# A nanobody against a bacterial iron-sulfur cluster carrier protein

A leucine on one strand of the target, a bacterial iron-sulfur cluster carrier protein, offers its backbone for hydrogen bonding. An arginine follows it in the strand, and a helix lies alongside. The binder that meets this site is a nanobody (VHH) of 113 residues. All structures and outcomes here are a model's predictions, plausible but unconfirmed by measurement.

Target sequence: MASDNEANLLPTPDQIESALEGVLDPELGVNIVALGLIYGIEVSPEGIVQLRMTMTTPACPLRTYLARQIAMQLSRIGGITGLRIEWVWDPPWTPEKMRPTARQQLGFPA

Starting nanobody: QVQLVESGGGLVQPGRSLRLSCAASGYITFFLRMAWYRQAPGKQRELVASIDVSGNTDYADSVKGRFTISRDNGKNTVYLQMNSLKPEDTAVYYCNVPGLDYWGQGTQVTVSS

Structure prediction before any mutation:
């Protein structure tokens, strides 16, 4: 609830998204927000961040790596106690989900 | 709901070692900090050690140099390696996520001749 967020000094979804810009995809070298991998962000009253996110390709070893990198970035923000990642494949990721500058940087069509 | 399950306790002689484990069940991918507490009979529960996702640790003075907290990079599991055990370490040991009020049944550690 909004009142609980203010009373508990919880980070907002925008603050979380900004922190996630510090997490790079290790194959592409572009941050996961610019790649369009984040489909949703929620913060519980207990400080648990729930991310709905995808990957450019489904790869099990990369999921664990990214989840850990995300947790490390979020640990710099006060009020967060845990991270839950819901991996989603619908809608499937396409290059159109990237920010335009990331798409241009990686040589994908506009 | 998240559940924390401690294991690895037992009865041991002074000077011996034990390794405690704590496994988190439930839907959480990572807790950002996990900790071990202990409670001896007639005493208040006290922090023993904590570790965050980056590997930063903190220890009670009474266990420094003897106990080591660690966590599994691929799991929501935390360990407490307890070396050079003393009778004063006798307690029920609990793992906990600081900032969340999740406590399990604990695991008994008894150090006795």
């Amino acid at each position: 609830m909004a009142s609980d967020n203010e009373a508990n000094l919880l980070p907002t979804p925008d603050q979380i998204e900004s922190a996630l810009e510090g997490v790079l995809d290790p194959e592409l070298g572009v941050n996961i927000v610019a790649l369009g991998l984040i489909y949703g962000i929620e913060v519980s009253p207990e400080g648990i961040v729930q991310l709905r996110m995808t990957m450019t390709t489904p790869a099990c070893p990369l999921r664990t790596y990214l989840a850990r990198q995300i947790a490390m970035q979020l640990s710099r923000i006060g009020g967060i106690t845990g991270l839950r990642i819901e991996w989603v494949w619908d809608p499937p990721w396409t290059p159109e989900k990237m920010r335009p500058t990331a798409r241009q940087q990686l040589g994908f069509p506009a | 709901q998240v559940q924390l399950v401690e294991s690895g306790g037992g009865l041991v002689q002074p000077g011996r070692s034990l390794r405690l484990s704590c496994a988190a069940s439930g839907y959480i991918t990572f807790f950002l900090r996990m900790a071990w507490y202990r409670q001896a009979p007639g005493k208040q529960r006290e922090l023993v050690a904590s570790i965050d996702v980056s590997g930063n640790t903190d220890y009670a003075d009474s266990v420094k140099g003897r106990f080591t907290i660690s966590r599994d990079n691929g799991k929501n599991t935390v360990y407490l390696q307890m070396n050079s055990l003393k009778p004063e370490d006798t307690a029920v040991y609990y793992c906990n996520v600081p900032g969340l009020d999740y406590w399990g049944q604990g695991t008994q550690v008894t150090v006795s001749s």

Numbering runs sequentially along each chain, without an antibody scheme. The nanobody's CDR1 loop lies along the target strand, where T29 and F30 pair their backbones with target L83, and L32 pairs with target T81. CDR2 meets the helix through V53, and CDR3 reaches target E46 and T81 through L100. Each trial makes substitutions in the nanobody and is compared with the running best, initially the starting design.

## CDR1 along the strand

Trial 1 makes the substitution I28→D, and computed binding goes down. The isoleucine rests against target I48, whereas the aspartate forms a salt bridge with target R84. Meanwhile, nanobody Y27 loses its contact with R84, and T29 loses its hydrogen bonds to target L83 and I85. The charge pair apparently cannot repay the lost nonpolar contact and strand pairing.

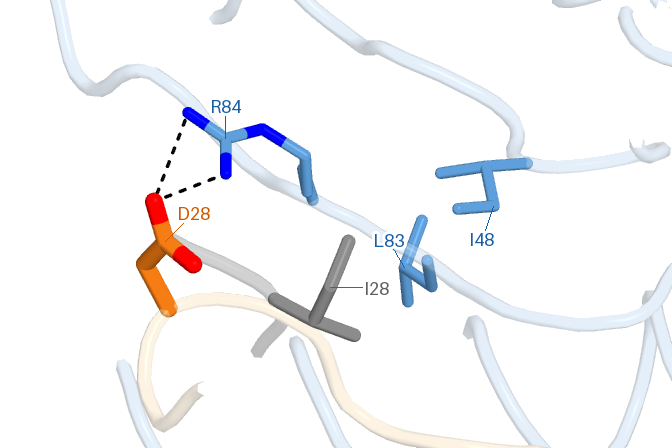
I28→D near target I48, L83 and R84, with the old side chain gray, the new one orange and target residues blue. The close-ups each come from a single predicted structure, whose polar contacts are dashed; a bond that most other predictions lack is treated as absent in the text.

In trial 2, T29→I with F30→M is strongly disfavored by the calculation. Originally, T29 donates or accepts a hydrogen bond at the backbone of target I85, and F30 lies against A67, R68 and A71 of the helix. The variant cannot be placed reliably on the target. Losing the threonine hydroxyl may matter, but the substitutions cannot be judged separately.

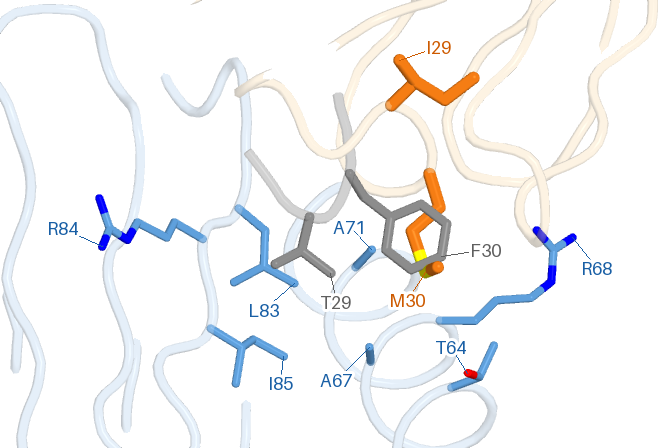
T29→I and F30→M laid onto the earlier design's pose, near target A67, R68, A71, L83 and I85.

## CDR2 and CDR3 on the flanks

Trial 3 pairs S54→T with L100→A, and predicted binding is essentially unchanged. The serine only grazes the helix, while threonine settles against target M72. Alanine keeps the leucine's contact with target T81 but no longer reaches E46. Either these contacts matter little or their effects cancel, and neither substitution is kept.

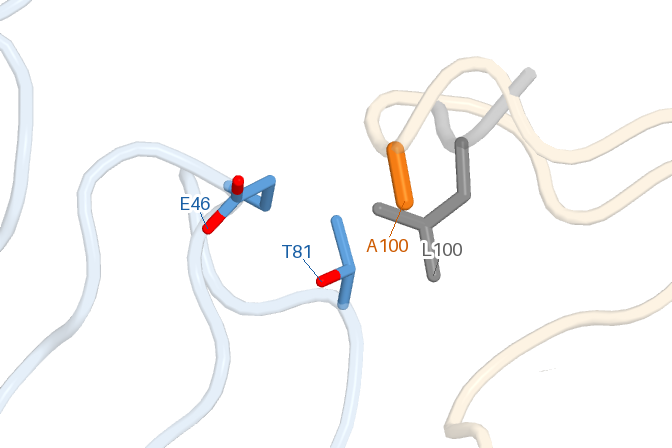
L100→A beside target E46 and T81.

P98→I, in trial 4, also leaves computed binding about level. Proline and isoleucine alike merely brush target T81, so this CDR3 position seems too peripheral for the exchange to count. The proline stays.

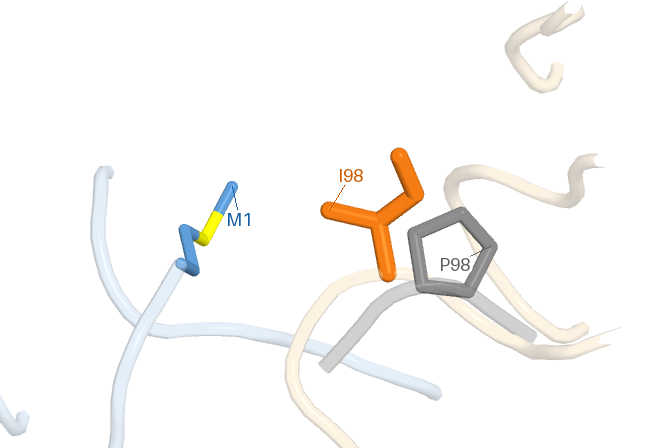
P98→I, with target M1 drawn.

With S54→D and L100→F, trial 5 is expected to give a weaker binder. Aspartate comes against target M72, and phenylalanine adds target I48 to the leucine's contacts with E46 and T81. The added contact does not explain the decline, although a carboxylate against a nonpolar methionine could be costly to strip of water.

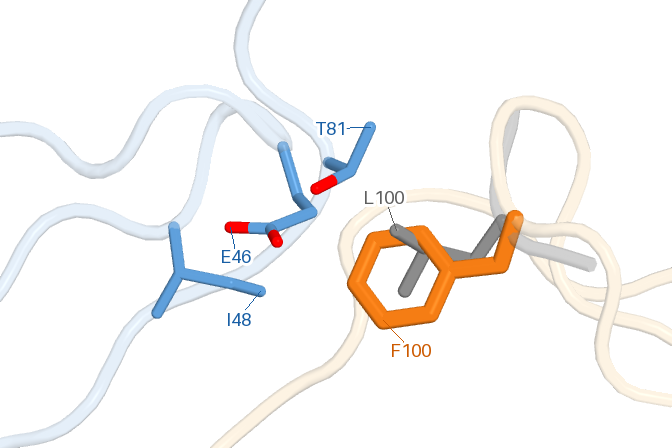
L100→F among target E46, I48 and T81.

## Between the helix and the strand

Trial 6 introduces I28→Y and V53→Y, and predicted binding is much weaker. Y28 still meets target I48. Y53 retains target A71 and M72 but loses the hydrogen bond from the valine's backbone to R68. Elsewhere, nanobody F30 and L32 gain packing against target L83, while L100 leaves T81. The bulky rings may shift the whole nanobody, though either could be responsible.

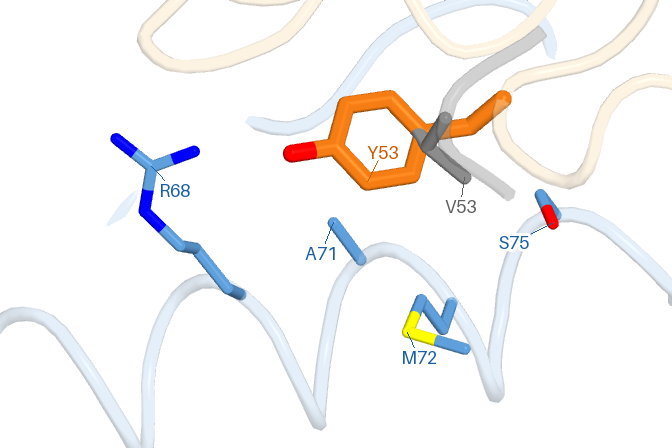
V53→Y by target R68, A71, M72 and S75.

Trial 7 combines L32→F with V53→I, with no appreciable change in computed binding. L32 sits among target L74, S75, I80, T81 and G82. Phenylalanine keeps these neighbors and the backbone bond to T81, and extends to A71 and L83. I53, however, only skims the helix that valine contacts. A gain may be offsetting a loss, and the starting design remains the running best.

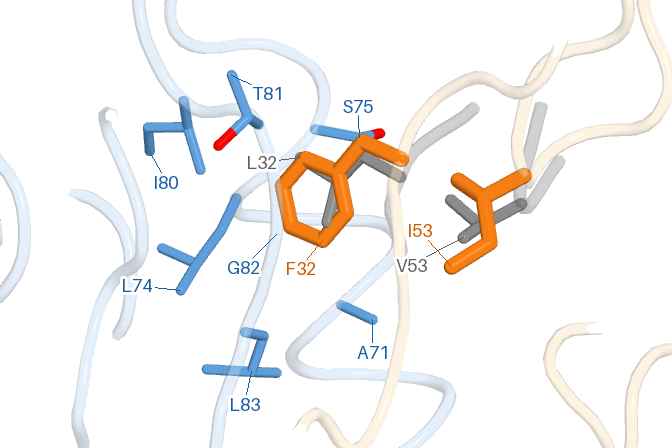
L32→F and V53→I near target A71, L74, S75, I80, T81 and L83.

For trial 8 the substitutions are T29→D and S54→R, and computed binding goes up. Aspartate preserves the threonine's hydrogen bonds to target L83 and I85, and its carboxylate is well suited to accepting a bond from a backbone NH. Arginine rests on target S75 and hydrogen-bonds to it, where serine scarcely made contact. Either may supply the gain, and both enter the running best.

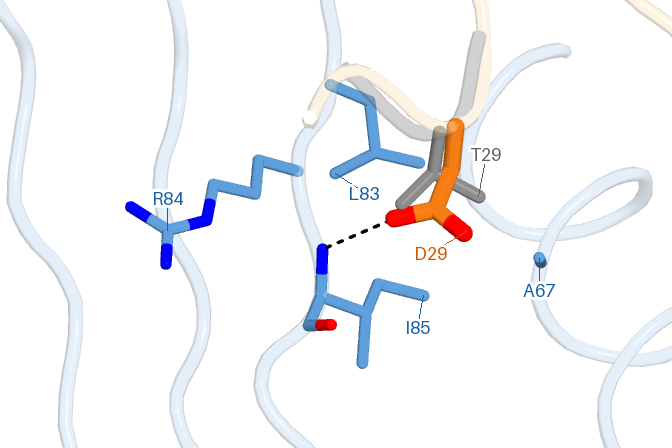
T29→D near target A67, L83, R84 and I85.

## The strand pairing and its neighbors

D29→P follows in trial 9, and the calculation disfavors it heavily. The aspartate's bonds to target L83 and I85 give way to a complex with no dependable pose. Proline has neither a backbone NH nor a polar side chain, and its ring restricts the loop, all of which probably works against strand pairing.

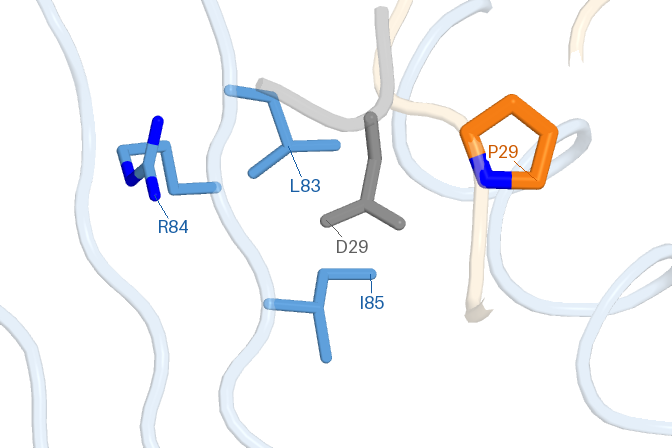
D29→P beside target L83, R84 and I85.

Trial 10 makes I28→R and V53→I, and the variant is expected to be a far weaker binder. Arginine gives up target I48 and finds no lasting partner. I53 keeps target A71 but loses M72, while nanobody D29 gains contact with R84. Since I53 also appears in the neutral trial 7, suspicion falls on the arginine, a positive charge near target R84, though it is not tested alone.

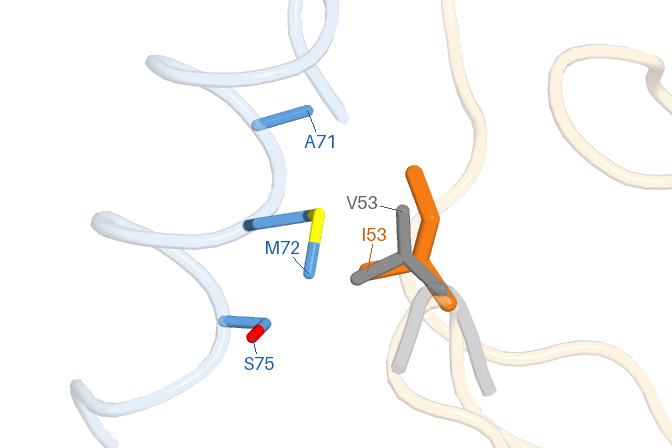
V53→I against target A71, M72 and S75.

In trial 11, D29→G sends computed binding sharply down. Glycine loses the hydrogen bonds to target L83 and I85 and hardly meets the strand. Nanobody I28 also leaves target I48, and a new bond from Y27 to the L83 backbone does not compensate. Glycine does have a backbone NH, so position 29 appears to need more: a polar side chain, a less flexible backbone, or both.

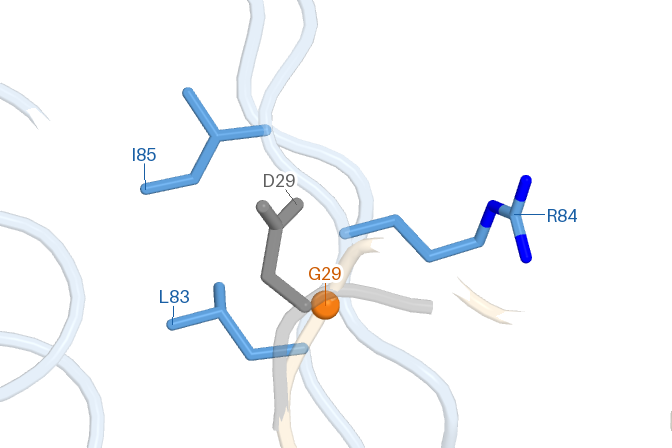
D29→G near target L83, R84 and I85.

Trial 12 brings I28→V together with L32→I, and predicted binding is stronger. Valine keeps target I48 and adds G82. I32 retains S75, I80 and the backbone bond to T81, exchanging L74 and G82 for A71, while nanobody R54 loses its packing on S75. Both new residues branch at the beta carbon, which suits an extended backbone and may help the loop fit the strand. Their individual shares are unknown, and both are carried forward.

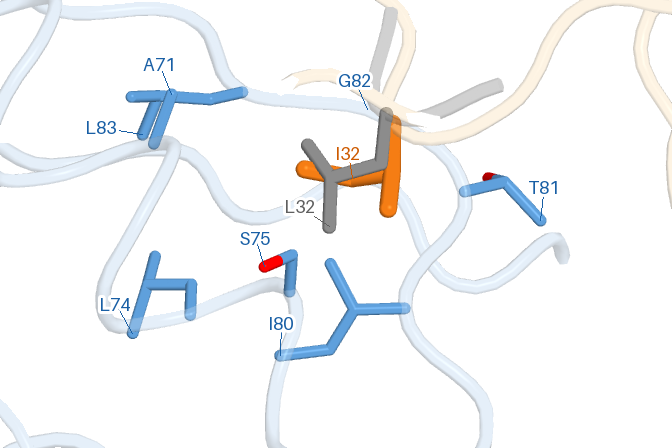
L32→I among target A71, L74, S75, I80, T81 and G82.

## Around target T81

The pair F31→V and G99→Y, in trial 13, is disfavored by the calculation. Position 31 makes only glancing contact with target T81 and G82, before and after. Tyrosine leans on T81, which glycine barely reaches. These contacts do not account for the loss; F31 or G99 may instead help shape the nanobody's loops.

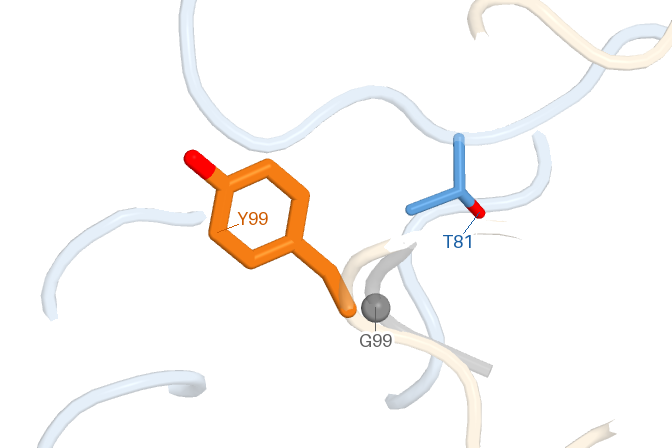
G99→Y next to target T81.

Trial 14 tests F31→Q with I32→M, and predicted binding falls steeply. Glutamine remains at the margin, like phenylalanine. Methionine keeps the isoleucine's contacts and adds target G82. Nanobody Y27 and F30 gain contacts with the strand, but V53 loses target M72. The cause is again unclear, although both trials that remove F31 fare poorly, which hints at a structural role.

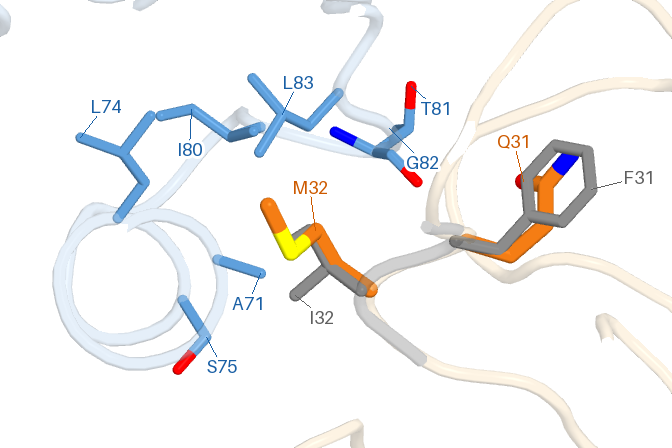
F31→Q and I32→M near target A71, S75, I80, T81 and G82.

## The helix face and the I48 patch

With V53→R in trial 15, the nanobody is expected to be a much weaker binder. Valine lies against target M72, whereas the arginine variant has no convincing placement. A long, positive side chain probably fits badly on a nonpolar patch flanked by target R68 and R76.

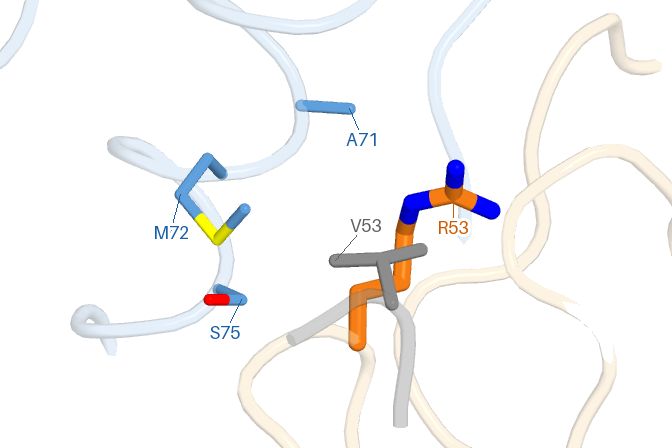
V53→R by target A71, M72 and S75.

Trial 16 substitutes V28→K and Y102→R, and computed binding drops a long way. Lysine abandons target I48 and G82, and arginine loses the tyrosine's faint contact with E46. Neither finds a stable partner. Nanobody D29 forms a salt bridge with target R84 but loses its bonds to L83 and I85, and L100 leaves T81. As in trial 1, a salt bridge appears to be a poor exchange for strand pairing.

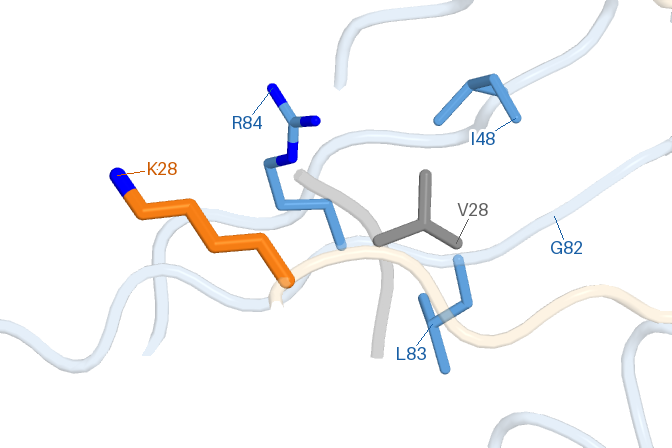
V28→K near target I48, G82, L83 and R84.

Predicted binding for trial 17, which makes I32→A and R54→N, is weaker. Alanine still pairs with target T81 but cannot reach A71, S75 or I80. In the running best, R54 lies on target M72, close to the like charge of R76. Asparagine removes that repulsion, stays on M72, and hydrogen-bonds to its backbone and to S75. The space vacated at position 32 is therefore the likelier cause, though the pair does not prove it.

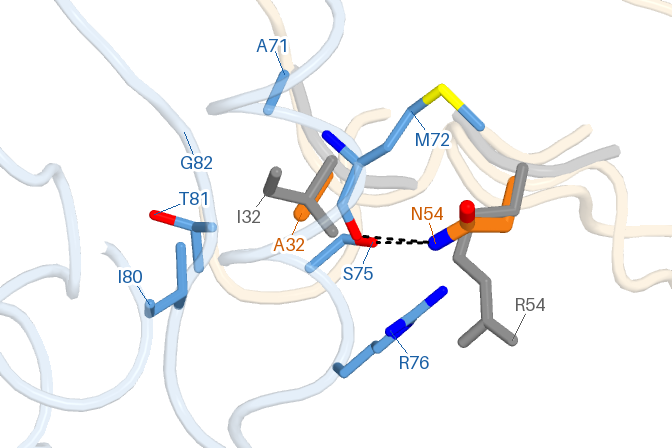
I32→A and R54→N among target A71, M72, S75, R76, I80 and T81.

Trial 18 makes V28→M, and predicted binding holds roughly steady. Methionine keeps target I48 and G82 and extends to L83 and R84. Nanobody Y27 gains hydrogen bonds to target R84 and I85, and D29 gains packing on I85. A longer nonpolar chain seems to be tolerated, perhaps with its flexibility offsetting the added contact. Valine is retained.

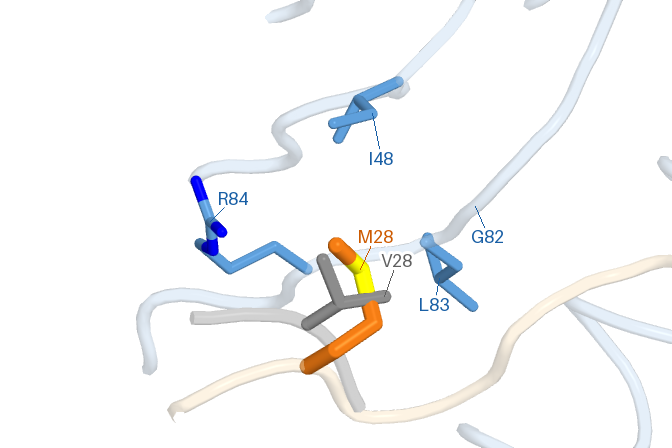
V28→M near target I48, G82, L83 and R84.

In trial 19, F30→I is favored by the calculation. Isoleucine touches the same target residues as phenylalanine, A67, R68 and A71, and keeps the backbone pairing with L83. Nanobody Y27 now reaches target I48, and D29 rests on R84. The smaller, beta-branched side chain may let CDR1 settle more snugly along the strand, and it joins the running best.

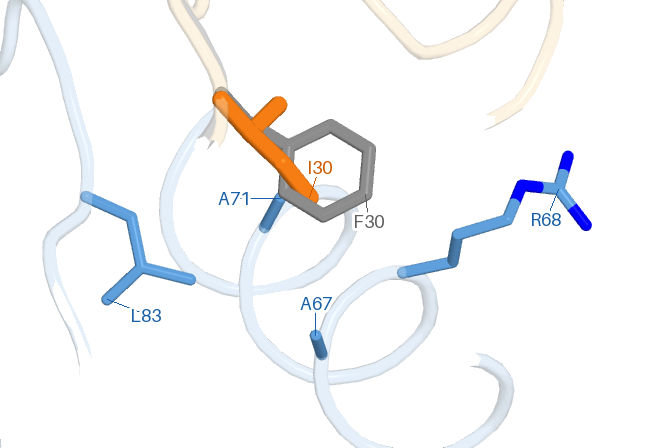
F30→I among target A67, R68, A71 and L83.

## The whole interface

The best design overall comes from trial 19 and carries I28→V, T29→D, F30→I, L32→I and S54→R. Its predicted binding is far stronger than that of the starting design, and its interface is modelled with confidence.

Final nanobody: QVQLVESGGGLVQPGRSLRLSCAASGYVDIFIRMAWYRQAPGKQRELVASIDVRGNTDYADSVKGRFTISRDNGKNTVYLQMNSLKPEDTAVYYCNVPGLDYWGQGTQVTVSS

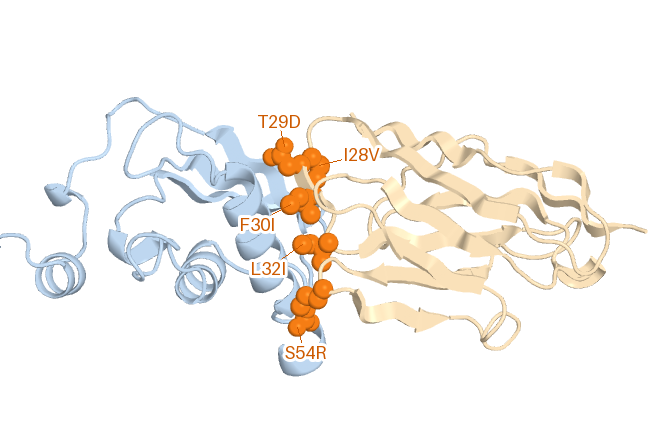
The final complex, with the target pale blue, the binder pale orange and the side chains that differ from the start as orange spheres.

The predictions favor a binder whose CDR1 pairs its backbone with target L83 and T81. Binder position 29 does well with a short polar side chain, aspartate or threonine, that bonds to the backbone of target I85. Around it, the preference is for moderately sized, beta-branched nonpolar residues: valine at 28 on target I48, isoleucine at 30 against A67, R68 and A71, and isoleucine at 32 between the helix and I80.

On the helix, the calculation favors keeping valine at binder position 53 against target A71 and M72. Arginine at 54 can bond to target S75 despite nearby R76, although its benefit is never isolated. The CDR3 substitutions tried bring no predicted gain.

The changes to avoid, by these predictions, are proline or glycine at binder position 29 and charged residues at 28 or 53. Paired substitutions also caution against tyrosines at 28 and 53, alanine at 32 and replacing F31. Extra contacts, including salt bridges to target R84, are not favored when they come at the expense of strand pairing.